The target is a YegJ family protein from an unclassified Roseovarius.

Target sequence: MTRFLASIACAVFLPLTALAGDDVIQFGQQDPEMQSAIAEARTSLPQFLANTQGADGQSIEGAGLKVEFNAESEQSEVIWIVPFAPRGDGFVGILANEPTSMPGQHAGDMVEFSEAQIADWTYSADGKLFGNYTTRVMLPHLDDATKTQLSQILSENPVPEGW

Starting minibinder sequence: MSEEEKEVKRKLERIEENLDKDDPLSRFALSVLRSLPDFEDRRKFVRRFERYKRRLRKLLPDAPDEEIDRIVVQWMMMPIMETGELFLD

All the structures here are computed, and every effect on binding is a prediction drawn from the modelled interface, not a measurement.

## Candidate 1: Glu82→Ala

With Glu82→Ala, in the binder's fifth helix, computed binding went down. The glutamate had formed a salt bridge with the target's Lys66, and had both hydrogen-bonded to and rested against its Trp80. Alanine has neither the charge nor the reach for that, which probably explains why the variant could not be placed reliably on the target. The starting sequence remained the working design.

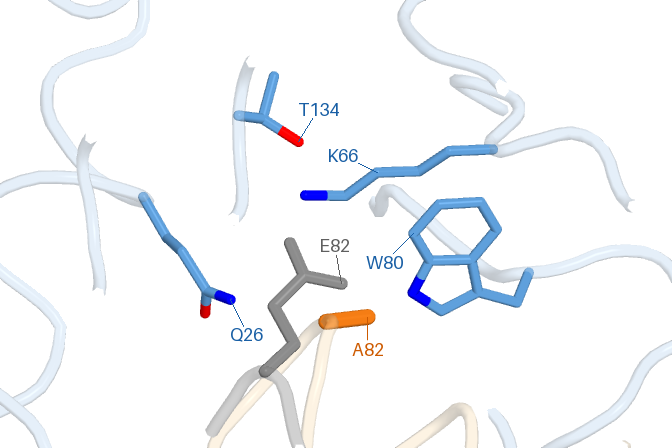
Glu82→Ala laid onto the earlier pose near the target's Lys66 and Trp80, with the old side chain gray, the new one orange and target residues blue. In every panel, a dashed line is a polar contact in that particular model; a bond that most other predictions lack is treated as absent in the text.

## Candidate 2: Met78→Leu

Met78→Leu, in the same helix, raised predicted affinity sharply. Methionine had lain against the target's strand residues Trp80 and Val82, while leucine kept only Trp80, and the binder shifted. In the second helix, binder Pro24 reached target Ser124, Arg27 hydrogen-bonded to the backbone of target Gly127, and Phe28 met target Thr146. Binder Arg55 stopped leaning on target Gly108.

The shorter, branched side chain may have let the whole binder settle more favorably. This became the working design.

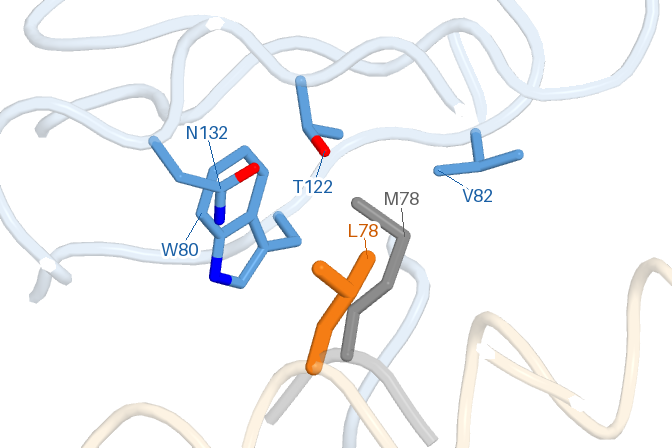
Met78→Leu beside the target's Trp80 and Val82.

## Candidate 3: Pro24→Ala

The modelled interaction got stronger with Pro24→Ala, in the second helix. Proline had touched the target's Ser124, Gly127, Lys128 and Ile153, and alanine kept all but Ser124. Next door, binder Leu25 left target Leu129 and gained a backbone hydrogen bond to Ser124. Removing the proline ring may have made room for that bond. The mutation was carried forward.

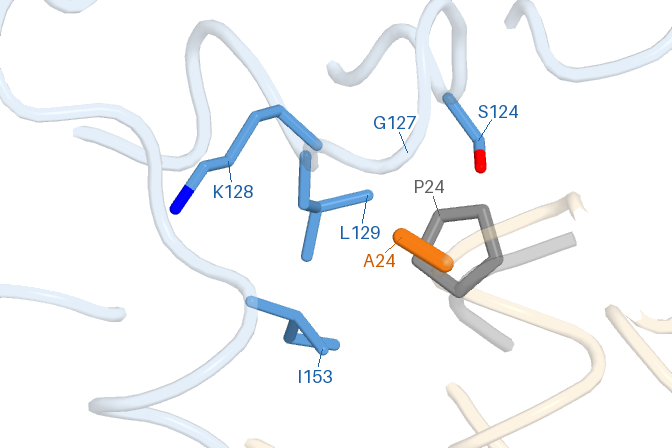
Pro24→Ala among the target's Ser124, Gly127, Lys128 and Ile153.

## Candidate 4: Pro79→Tyr

Pro79→Tyr left predicted affinity about where it was. In the fifth helix, proline had sat against the target's loop residue Asn97, which the larger tyrosine only grazed. Binder Leu59 picked up target Met110, and binder Met81 picked up target Thr135, without a net benefit. The aromatic ring seemingly found little to grip, and the working design was unchanged.

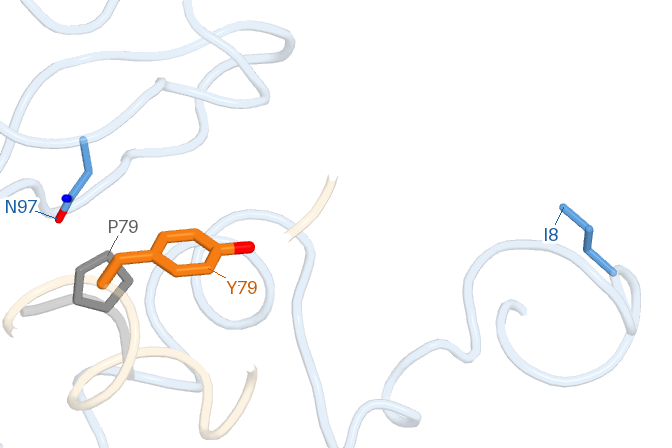
Pro79→Tyr near the target's Asn97.

## Candidate 5: Ala24→Tyr + Arg70→His + Phe87→Glu

Computed binding dropped steeply with Ala24→Tyr + Arg70→His + Phe87→Glu, and no dependable pose emerged. Ala24 had nestled against the target's Gly127, Lys128 and Ile153, where tyrosine may be too bulky. Arg70 had made a salt bridge with target Glu61, which a shorter, mostly neutral histidine would struggle to replace. Phe87, in a loop, had no lasting target contact. The blame could not be assigned to any one mutation, and none was kept.

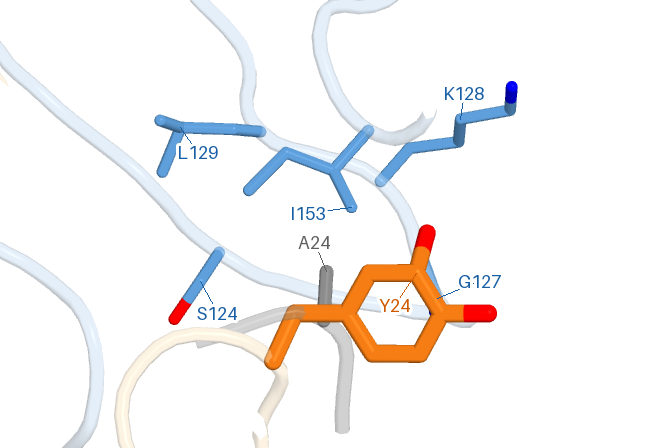
Ala24→Tyr with the target's Gly127, Lys128, Ile153 and their neighbors.

## Candidate 6: Ser31→Pro

Ser31→Pro made no real difference to computed binding. Both residues rested against the target's helical Gln149, suggesting that this contact did not need the serine hydroxyl. Other contacts appeared, including a hydrogen bond from the backbone of binder Phe28 to Gln149, but they brought no overall gain. The working design kept its serine.

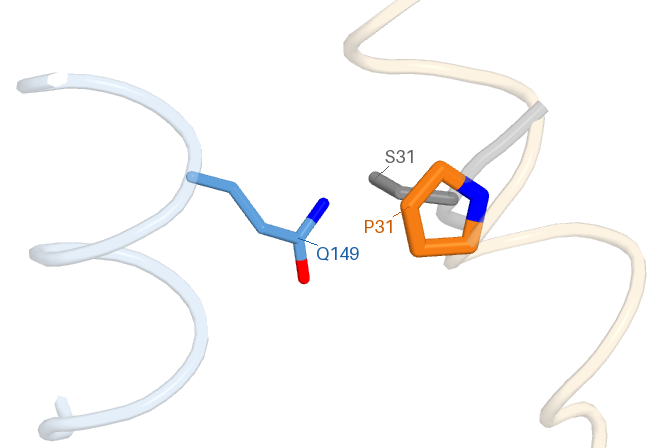
Ser31→Pro next to the target's Gln149.

## Candidate 7: Asp89→Asn

Predicted affinity fell a long way with Asp89→Asn, at the binder's C-terminus. Neither residue held a stable contact with the target, yet the pose moved. The mutation removed a negative charge, but the contacts do not explain the loss. Asp89 stayed.

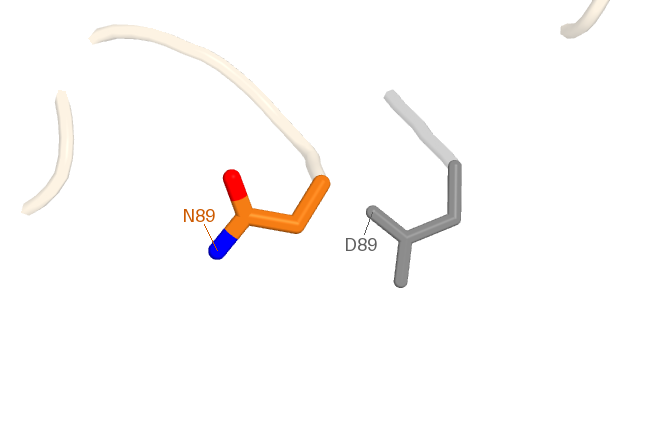
Asp89→Asn with the old binder laid onto the new pose and no target residue close enough to be drawn.

## Candidate 8: Leu25→Ile + Leu56→Pro + Pro79→Tyr

Together, Leu25→Ile + Leu56→Pro + Pro79→Tyr made computed binding go up. Ile25 preserved the backbone hydrogen bond to target Ser124 and added a hydrophobic contact with target Leu129. In the fourth helix, Leu56 had only brushed target Ile94, and proline brushed both Ile94 and Pro83. Tyr79 again skimmed target Asn97.

Around Pro56, binder Arg55 and Lys58 engaged target Gly108, and binder Leu59 reached target Pro83. Lost were Arg55's salt bridge with target Glu98, Arg70's packing against target Glu61, and Trp75's against target Val82.

Since Tyr79 alone had been neutral, the gain plausibly involved the other mutations, though neither was tested separately. All three entered the working design.

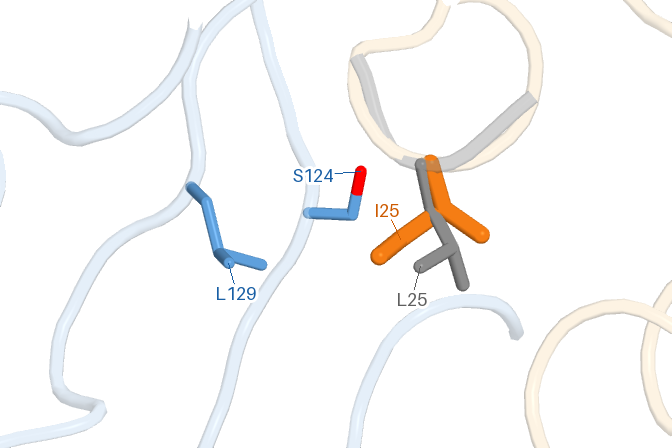
Leu25→Ile beside the target's Ser124 and Leu129.

## Candidate 9: Phe28→Leu + Lys58→Glu + Ile71→Arg

The modelled interaction became much weaker with Phe28→Leu + Lys58→Glu + Ile71→Arg. Phe28 had spread across Gln149, Leu150 and Ile153 on a target helix, but leucine reached only Gln149. Lys58 had hydrogen-bonded to the backbone of target Gly108, whereas glutamate, unable to donate such a bond, just grazed target Met110. Ile71 had hardly met target Val82, and arginine instead bonded to the backbone of target Ser59 and Ile60.

Binder Ile25 also lost its bond to target Ser124, and binder Leu59 left target Val92. The new polar contacts apparently could not offset these losses, although the mutations' separate effects are unknown. The set was dropped.

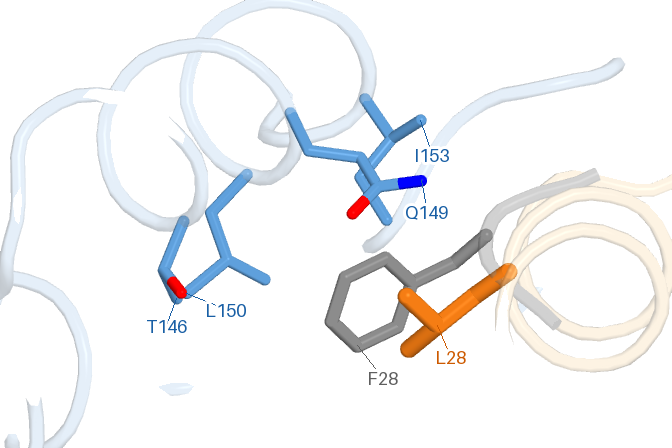
Phe28→Leu facing the target's Thr146, Gln149, Leu150 and Ile153.

## Candidate 10: Arg55→Glu

Predicted affinity held steady with Arg55→Glu, in the fourth helix. Glutamate gave up arginine's hydrogen bond to the backbone of target Ala107 but still lay against target Gly108. Tolerance of a full charge reversal suggests that neither the bond nor the positive charge contributed much. The working design retained arginine.

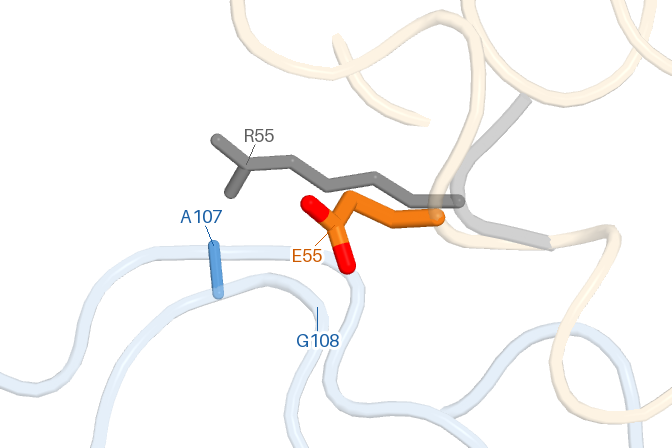
Arg55→Glu near the target's Ala107 and Gly108.

## Candidate 11: Ile25→Ala + Arg27→Lys + Phe28→His

With Ile25→Ala + Arg27→Lys + Phe28→His, all in the second helix, predicted affinity was far lower and the binder's placement became uncertain. Ile25 had engaged the target's Ser124 and Leu129, Arg27 the backbone of its Gly127, and Phe28 its Gln149, Leu150 and Ile153. Alanine and histidine offer less hydrophobic surface, and lysine has fewer ways to hydrogen-bond. Altering all three may have loosened this whole side of the interface. None was carried forward.

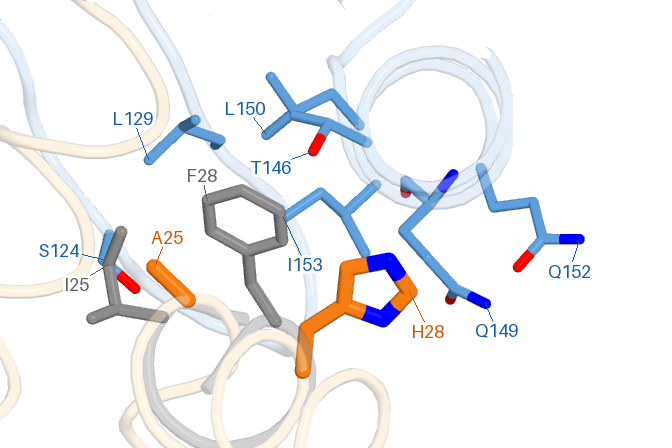
Phe28→His and Ile25→Ala with the target's Ser124, Leu129, Gln149, Leu150 and Ile153.

## Candidate 12: Tyr52→Glu + Arg55→Gly + Ile80→Leu

Tyr52→Glu + Arg55→Gly + Ile80→Leu left the modelled interaction essentially as strong as before. Position 52, in the third helix, went from resting on target Ala107 to skimming it. Gly55 lost the bond to Ala107 and had only faint contact with target Ile94 and Gly108. Meanwhile, Leu80 sat more firmly against target Thr146 than isoleucine had, and binder Trp75 regained target Val82.

Gains may have balanced losses, though the result also fit the earlier sign that Arg55 was dispensable. The working design stood.

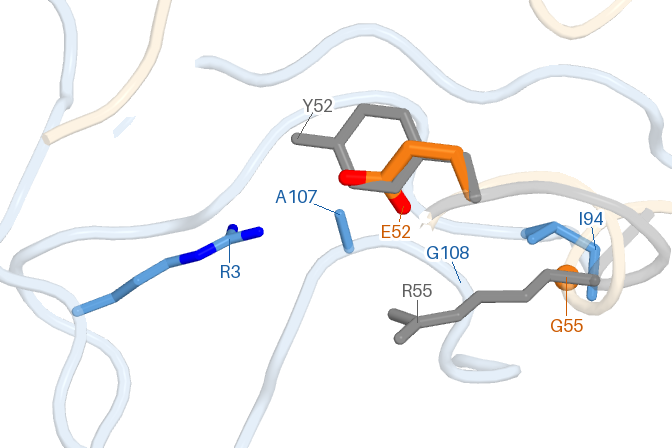
Arg55→Gly and Tyr52→Glu near the target's Ile94, Ala107 and Gly108.

## Candidate 13: Glu67→Ser

Computed binding hardly moved with Glu67→Ser. In the fifth helix, glutamate had pressed against the target's like-charged Glu61, while serine made only slight contact. New hydrogen bonds joined the backbones of binder Asp22 and target Gly127, and linked binder Gln74 to the backbone of target Gly62. Any repulsion had perhaps been mild, or its relief was cancelled by lost packing. The mutation was not adopted.

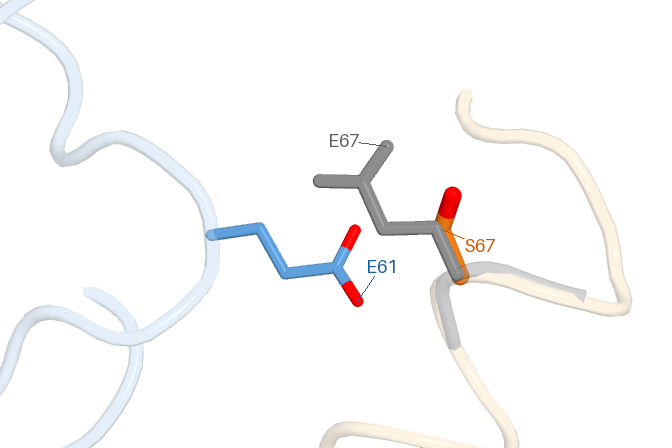
Glu67→Ser beside the target's Glu61.

## Candidate 14: Glu82→Arg

Glu82→Arg sent predicted affinity sharply down. Arginine still leaned on target Trp80, but lost the hydrogen bond to it and the salt bridge with target Lys66. It instead paired with target Glu77 and bonded to the backbone of target Val78, while binder Leu59 slipped off target Val92. Alongside the alanine result, this suggests that the site favors an acid able to engage both Lys66 and Trp80. Glu82 remained.

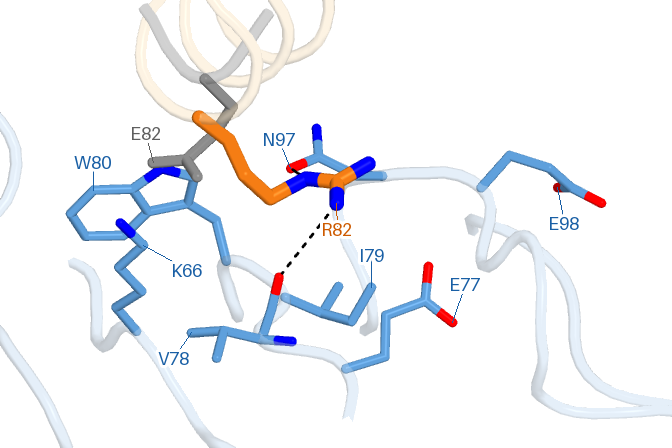
Glu82→Arg among the target's Lys66, Glu77, Val78 and Trp80.

## Candidate 15: Leu60→Gly

The modelled interaction weakened with Leu60→Gly, in the loop after the fourth helix. Leucine had covered the target's Gln58 and Pro83, whereas glycine only brushed Gln58. Binder Lys58 lost its bond to target Gly108, although binder Arg55 gained a salt bridge with target Asp109. Lost hydrophobic contact and a more flexible loop are plausible causes. Leucine was kept.

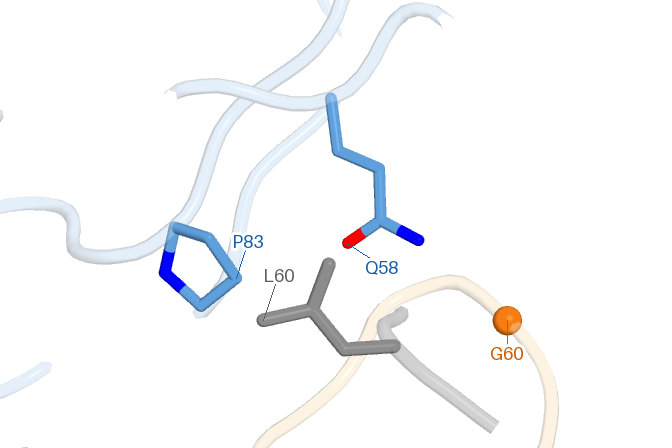
Leu60→Gly near the target's Gln58 and Pro83.

## The final design

Candidate 8 was the best overall, carrying Pro24→Ala + Leu25→Ile + Leu56→Pro + Met78→Leu + Pro79→Tyr. Its predicted affinity was much higher than the starting design's, and its interface was modelled with confidence.

Final sequence: MSEEEKEVKRKLERIEENLDKDDAISRFALSVLRSLPDFEDRRKFVRRFERYKRRPRKLLPDAPDEEIDRIVVQWMMLYIMETGELFLD

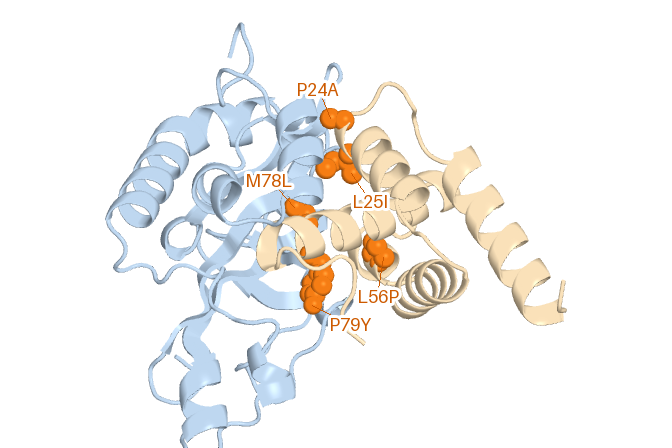
The final complex, with the target pale blue, the binder pale orange and side chains that differ from the start as orange spheres.

## What this target wants

In the binder's fifth helix, the predictions favor glutamate at 82 for the target's Lys66 and Trp80, and leucine over methionine at 78, also against Trp80. In the second helix, they favor a small alanine at 24. Less directly, they support Ile25 against target Leu129 and a large hydrophobic Phe28 across target Leu150 and Ile153.

Between these regions, they favor hydrophobic bulk at binder position 60, against target Pro83. Binder Leu59, Trp75 and Met81 also covered hydrophobic target surface, including Val92, Ile94 and Leu150, but were never mutated. Binder positions 31, 55, 67 and 79 tolerated the substitutions tried.

The predictions argue against removing or reversing the charge at binder position 82, stripping the side chain from 60 and, for reasons unexplained, replacing Asp89 with asparagine. Bulk at 24 and smaller or more polar residues at 25 and 28 also look risky, though these were tested only in combination.